Side-chain swaps in a nanobody against UPF0309 protein HV213_07585

The target was UPF0309 protein HV213_07585 from Gammaproteobacteria: MTITQQYLNVVQEKLSTIALEQNEKIATAASKIAKVINQGGIVYIFGCGHSHIFAEDVFYRAGGIAPVRPIFIEPLMLHEGAAASSYYEKQNDYIKTFLDKYDLTEKDALIVISTSGINPAPIDAVLWGKRQGAFTLAITSFIYADTQRSKHKEGLYLRDCADLAIDNHVPVGDAVLSLSGHTTPFAPVSSMTGIFIIHALFAETIANLSHDTHQLPIFLSGNIDNANQHNEGLLEQYGERIPELIKNR

The starting nanobody, numbered sequentially along its chain, was: EVQVVESGGGLVQPGGSLRLSCAASGFTGKTIILALGWYRQAPGNQHERVAIIYSSGSTEYPDSVKGRFTISRDNAKNTGYLQMNSLKSEDTAVYYCATLSIDSGGTYSVYWGQGTQVTVSS

Co-folded model of the target and the binder:
């Protein structure tokens, strides 16, 4: 069996476990997010380091839901300095001033994604969402919370701070493969499980919205004829609340 | 109608053994069970996974039961088994079987049984 085949097997097993164990939580979260959108709210998404990719991946894409606003905190992203991003993620109260530019209210939802769920930045973000009265959702590894010491000044875990938490079933250390005669595991799985969860969540959200409207807020591929008029309408509808959609136009 | 039914629970003394069975039936056509898991819930607690077996034959156990519990499956009978050895009082719970399956039309479905009581008491 090749390493590729071994990795495929692990990914398939993790996705099966998520489908078996997290489906009710995904459905509950989707129902709540659909209500947020029906009330005219939007969904904010935040992650640090490799977890910030989930905020980018659901934002402004073909087949993706329009009322999504990513929270971009540049020092926590890898491209400005990978090792430095880990340092800032571990600083209590660091993200506070960056959050001032976001208008999160009780009409909105906040999704915070962090595999370990033990560092101050994602925990402080979810606490901010709760203070603003928003529906808060965490996507995180539960085994980290069960086995690892929190680095937050109040000893908190992301899983325990959100209104709802979905387990991404990532093992401590993220790496799922090992080689005989070597001690360091390799091949991280968190991106595979996290991408599945977030896209399944928004797919369920769209299905919930379809019960109440025929005008679903879904972007078309810009490479399909007549997509421009449809997508322009969405930009007009959401551009004021989500300036990242229309910045530099 | 698809049903998942657990059996084999009961009262046992500490150090004893029980074998639980999970029978899945009522499928309309060729269905593959992709994963079969055993879960337990004691009063006041959340569900805890105690074993899972995948269609590949791979298995996973938490540390609390590793070495004492063994999951297996018989694909021809659509039945899963949980052999529980060296039972302790903390193993007392209602045990549930859950399955993830795919039918011939490509539809995925999750089914949970109603549970079977296991009581470990002297």
């Amino acid at each position: 069996m090749t390493i590729t085949q071994q990795y495929l097997n692990v990914v398939q097993e993790k996705l099966s476990t998520i489908a078996l164990e997290q489906n009710e939580k995904i459905a509950t979260a989707a129902s709540k997010i659909a209500k947020v959108i029906n009330q005219g709210g939007i969904v904010y998404i935040f992650g640090c380091g490799h977890s910030h990719i989930f905020a980018e991946d659901v934002f402004y894409r073909a087949g993706g839901i329009a009322p999504v606003r990513p929270i971009f905190i540049e020092p926590l992203m890898l491209h400005e300095g990978a090792a430095a991003s880990s340092y800032y993620e571990k600083q209590n109260d660091y993200i506070k001033t960056f959050l001032d530019k976001y208008d999160l209210t009780e009409k909105d939802a906040l999704i915070v994604i962090s595999t370990s769920g033990i560092n101050p930045a994602p925990i402080d973000a979810v606490l901010w969402g709760k203070r603003q009265g928003a529906f808060t959702l965490a996507i995180t590894s539960f085994i980290y919370a069960d086995t690892q010491r929190s680095k937050h000044k109040e000893g908190l875990y992301l899983r325990d701070c959100a209104d709802l938490a979905i387990d991404n079933h990532v093992p401590v250390g993220d790496a799922v493969l090992s080689l005989s005669g070597h001690t360091t595991p390799f091949a991280p799985v968190s991106s595979m499980t996290g991408i599945f969860i977030i896209h399944a969540l928004f797919a369920e959200t769209i299905a919930n919205l379809s019960h109440d409207t025929h005008q679903l807020p879904i972007f078309l591929s810009g490479n399909i004829d007549n997509a421009n008029q449809h997508n322009e309408g969405l930009l007009e509808q959401y551009g004021e609340r989500i300036p990242e959609l229309i910045k530099n136009r | 109608e698809v049903q998942v039914v657990e059996s084999g629970g009961g009262l046992v003394q500490p150090g004893g053994s029980l074998r639980l069975s999970c029978a899945a039936s009522g499928f309309t056509g060729k269905t593959i069970i992709l994963a079969l898991g055993w879960y337990r819930q004691a009063p006041g607690n959340q569900h805890e996974r105690v074993a899972i077996i995948y269609s590949s034959g791979s298995t996973e156990y938490p540390d609390s039961v590793k070495g004492r519990f063994t999951i297996s499956r018989d694909n021809a009978k659509n039945t899963g088994y949980l052999q529980m050895n060296s039972l302790k009082s903390e193993d007392t719970a209602v045990y549930y079987c859950a399955t993830l399956s795919i039918d011939s039309g490509g539809t995925y479905s999750v089914y949970w049984g109603q549970g079977t009581q296991v009581t470990v008491s002297s």

All structures and binding effects here were computed, and only experiments could confirm them.

The first mutant combined A35V in CDR1 with S58N in CDR2 and was predicted to be beneficial. Ala35 had only grazed target Ser16, whereas the larger valine packed against target Ser16 and Leu20, plausibly filling a gap beside the helix. Asn58 kept serine's hydrogen bond to target Glu13 and added packing there. Either swap could have helped, and both entered the parent sequence.

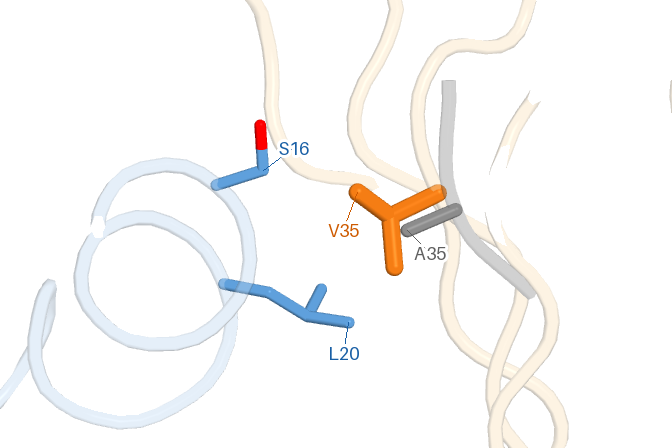
A35V beside target Ser16 and Leu20, with the old side chain gray, the new one orange and target residues blue. The close-ups each come from a single predicted structure, whose polar contacts are dashed; the text goes by what most predictions agree on, which may be fewer bonds.

Pairing V35R with L100T in CDR3 was predicted to be strongly deleterious. In the parent sequence, Val35 rested on target Ser16 and Leu20, and Leu100 on target Ser16 and Ala19. The mutant could not be placed reliably, perhaps because charged and polar groups suited this largely nonpolar patch poorly.

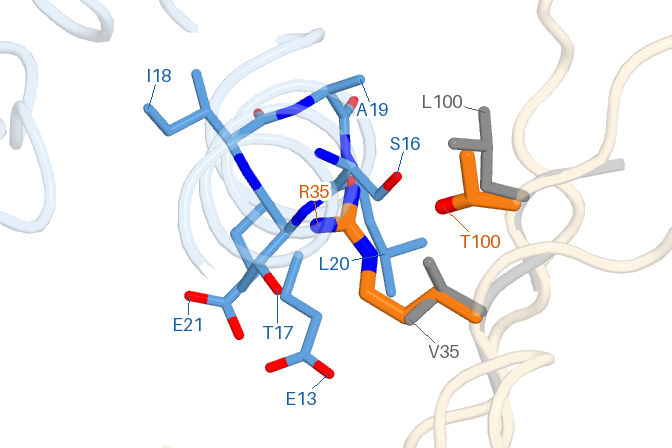
V35R and L100T overlaid on the parent's pose, with target Glu13 and Ser16 through Glu21.

L100I alone was also strongly deleterious in the prediction. Leucine's packing on target Ser16 and Ala19 gave way to an uncertain binding mode. Isoleucine is similarly hydrophobic but branches closer to the backbone, so shape appeared to matter here.

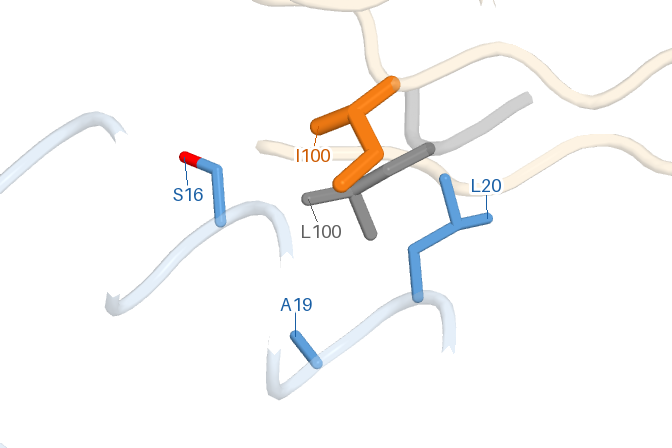
L100I with target Ser16, Ala19 and Leu20.

For V35I, the predicted effect was deleterious. Isoleucine preserved valine's contacts with target Ser16 and Leu20 and also reached Thr17. Touching more of the target did not help, possibly because the extra carbon crowded a space that valine already filled.

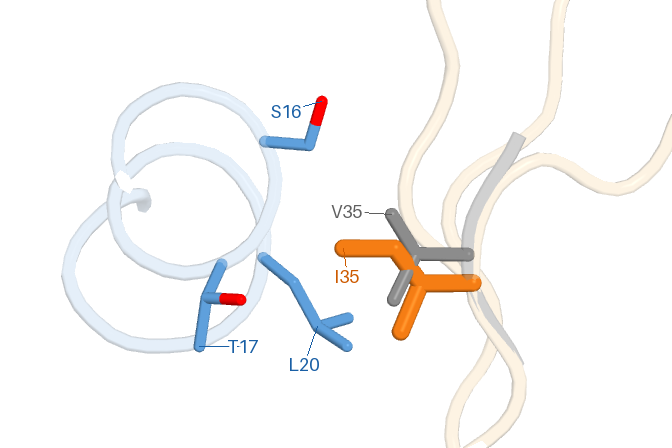
V35I with target Ser16, Thr17 and Leu20.

Together, L34V in CDR1 and S55E in CDR2 were predicted to be beneficial. Leu34 had made no lasting contact and Val34 only brushed target Ser16, while binder position 55 engaged the target neither before nor after. The contacts did not explain the gain. Both swaps joined the parent sequence.

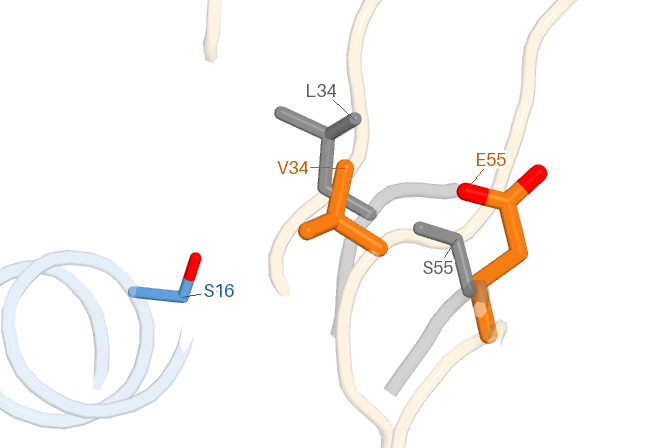
L34V and S55E with target Ser16.

The reversion V35A was computed to be deleterious. Valine's packing on target Ser16 and Leu20 dwindled to a light touch, and binder Tyr39 lost its packing on Leu20, although some contacts formed elsewhere. With both alanine and isoleucine faring worse, valine seemed the best fit in size and was retained.

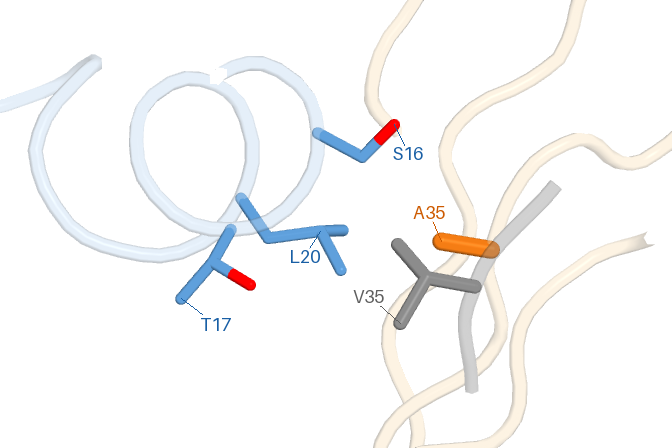
V35A with target Ser16, Thr17 and Leu20.

K30D in CDR1 was predicted to be neutral. Neither lysine nor aspartate held a contact with the target, which probably explained why even a charge reversal mattered little. The parent sequence kept Lys30.

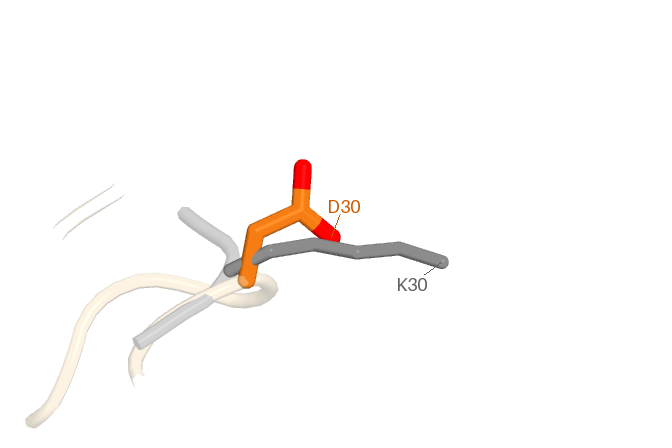
K30D, with no target residue near enough to draw.

A mutant carrying S56H in CDR2 and A98Y in CDR3 was predicted to be strongly deleterious. Ser56 had skimmed target Glu13 and Ala98 had packed against target Leu20, but the mutant yielded no dependable arrangement. Replacing small side chains with rings may have caused crowding at either site.

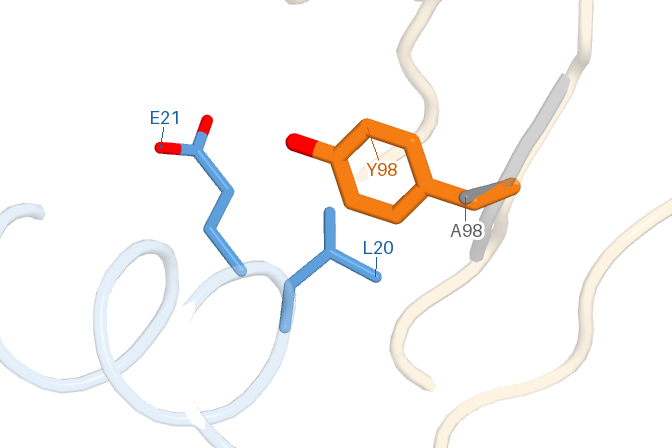
A98Y overlaid on the parent's pose, with target Leu20 and Glu21.

The prediction for V110P in CDR3 was neutral. Proline kept valine's packing on target Leu20 and extended to target Asn23, while binder Trp112 also met Leu20. A different compact, nonpolar residue thus seemed tolerated, but the added contacts brought no clear advantage and Val110 stayed.

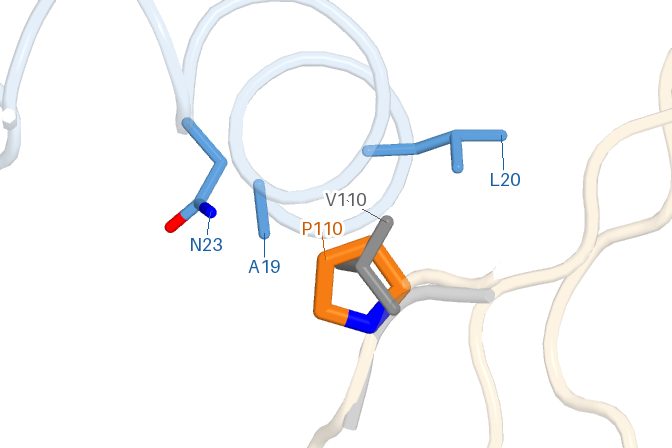
V110P with target Ala19, Leu20 and Asn23.

Combining Y54I and S56R in CDR2 was predicted to be strongly deleterious. Tyr54 had lain against target Glu13 and Thr17, with Ser56 at the edge of Glu13. Although arginine can pair with glutamate, no reliable complex emerged. Its bulk, or the short, branched, nonpolar isoleucine, may have been responsible.

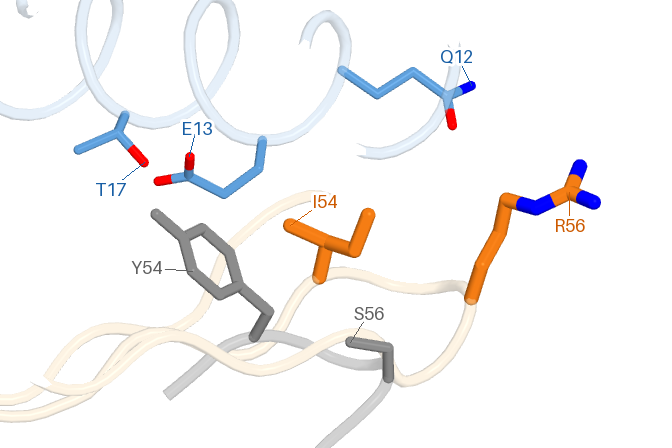
Y54I and S56R with target Gln12, Glu13 and Thr17.

V34K with N58P likewise had a strongly deleterious predicted effect. Lys34 lost valine's faint contact with target Ser16, and Pro58 merely grazed target Glu13 where asparagine had formed a hydrogen bond. Proline cannot donate such a bond, which offered a likely explanation, though the lysine could have contributed.

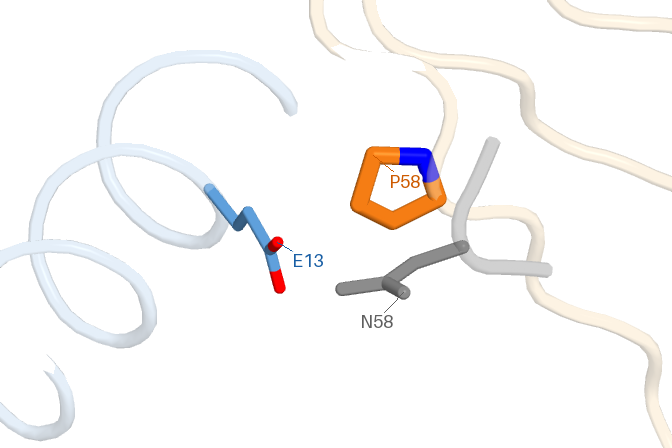
N58P with target Glu13.

The swaps Y54R and L100F were jointly predicted to be strongly deleterious. They replaced the tyrosine lying on target Glu13 and Thr17 and the leucine lying on target Ser16 and Ala19, leaving the nanobody's placement uncertain. The earlier sensitivity of Leu100 made phenylalanine a suspect, but the effects could not be separated.

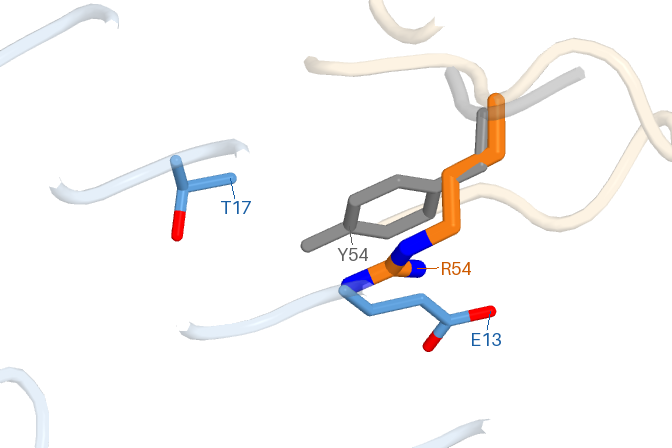
Y54R overlaid on the parent's pose, with target Glu13 and Thr17.

On its own, Y54Q was predicted to be beneficial. Glutamine still packed against target Glu13, and it hydrogen-bonded to target Thr17 where tyrosine had only packed. On the binder, Ser56 regained a hydrogen bond to Glu13, Asn58 regained packing on it, and Glu60 no longer sat close to its like charge. The slimmer, flexible amide may have let CDR2 settle more comfortably. This mutant became the parent sequence.

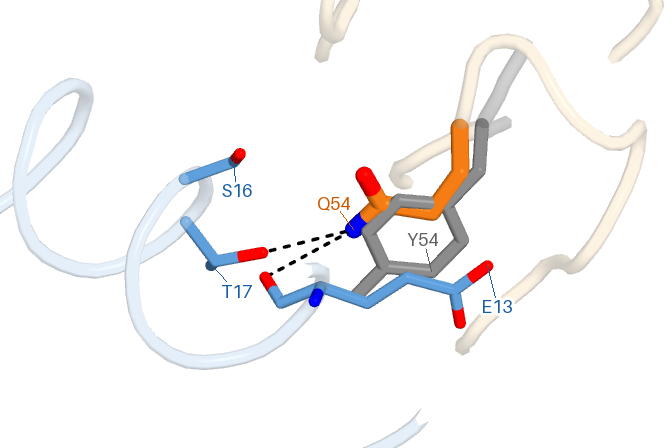
Y54Q with target Glu13, Ser16 and Thr17.

I52H plus the reversion Q54Y, both in CDR2, was predicted to be strongly deleterious. Ile52 had packed on target Thr17 and Gln54 had hydrogen-bonded to it, whereas the mutant had no trustworthy binding geometry. It differed from the previous parent sequence only by His52, suggesting that the polar ring fitted poorly, at least alongside Tyr54.

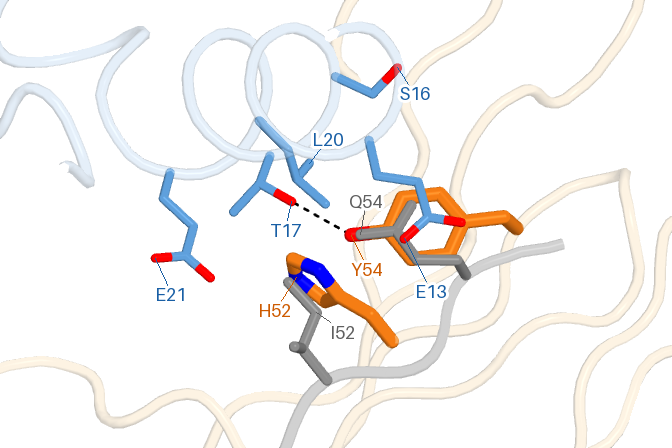
Q54Y and I52H with target Glu13, Ser16, Thr17, Leu20 and Glu21.

In CDR3, I102R was predicted to be beneficial. Neither isoleucine nor arginine touched the target consistently, so the contacts left this result unexplained. The swap was carried forward.

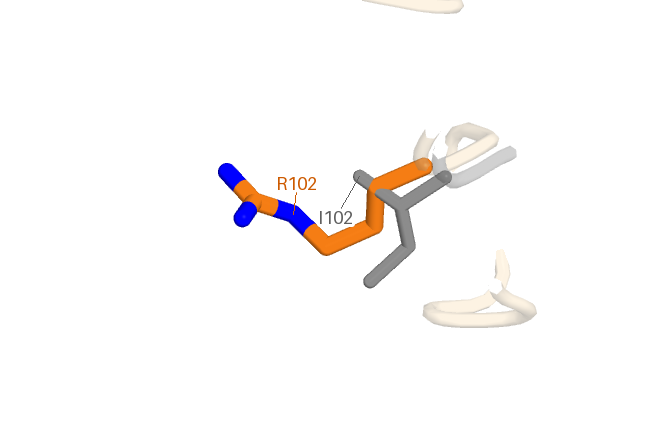
I102R, with no target residue within drawing range.

The best design carried L34V, A35V, Y54Q, S55E, S58N and I102R. It had a confidently modelled interface and was predicted to be far better than the start.

Its sequence was: EVQVVESGGGLVQPGGSLRLSCAASGFTGKTIIVVLGWYRQAPGNQHERVAIIQESGNTEYPDSVKGRFTISRDNAKNTGYLQMNSLKSEDTAVYYCATLSRDSGGTYSVYWGQGTQVTVSS

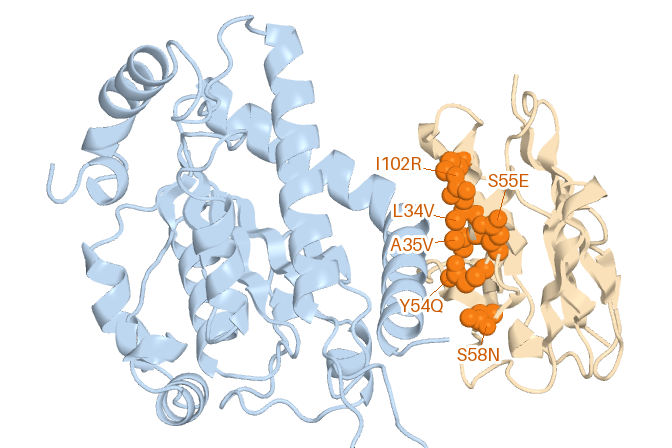
The final complex, with the target pale blue, the binder pale orange and side chains that differ from the start as orange spheres.

Overall, the predictions favored a binder that matched the changing chemistry along the target's helical surface from Glu13 to Asn23. Opposite target Glu13 and Thr17, they favored uncharged hydrogen-bonding side chains, namely Gln54, Ser56 and Asn58. Around target Ser16, Ala19 and Leu20, they favored closely fitted nonpolar ones: Val35 over alanine or isoleucine, Leu100 over even its isomer, and valine or proline at binder position 110. Framework Tyr39 and Arg49, which were never varied, met target Glu21 with a hydrogen bond and a salt bridge, respectively. Arg102 and the Val34 and Glu55 pair also improved the binder in the predictions, without an evident reason at the interface.

The clearest changes to avoid were resizing Val35, reshaping Leu100 and putting histidine in place of Ile52. Bulky residues at binder positions 56 and 98, isoleucine or arginine at 54, lysine at 34 and proline at 58 also appeared in disfavored mutants, but only alongside another swap, so their individual costs remained uncertain.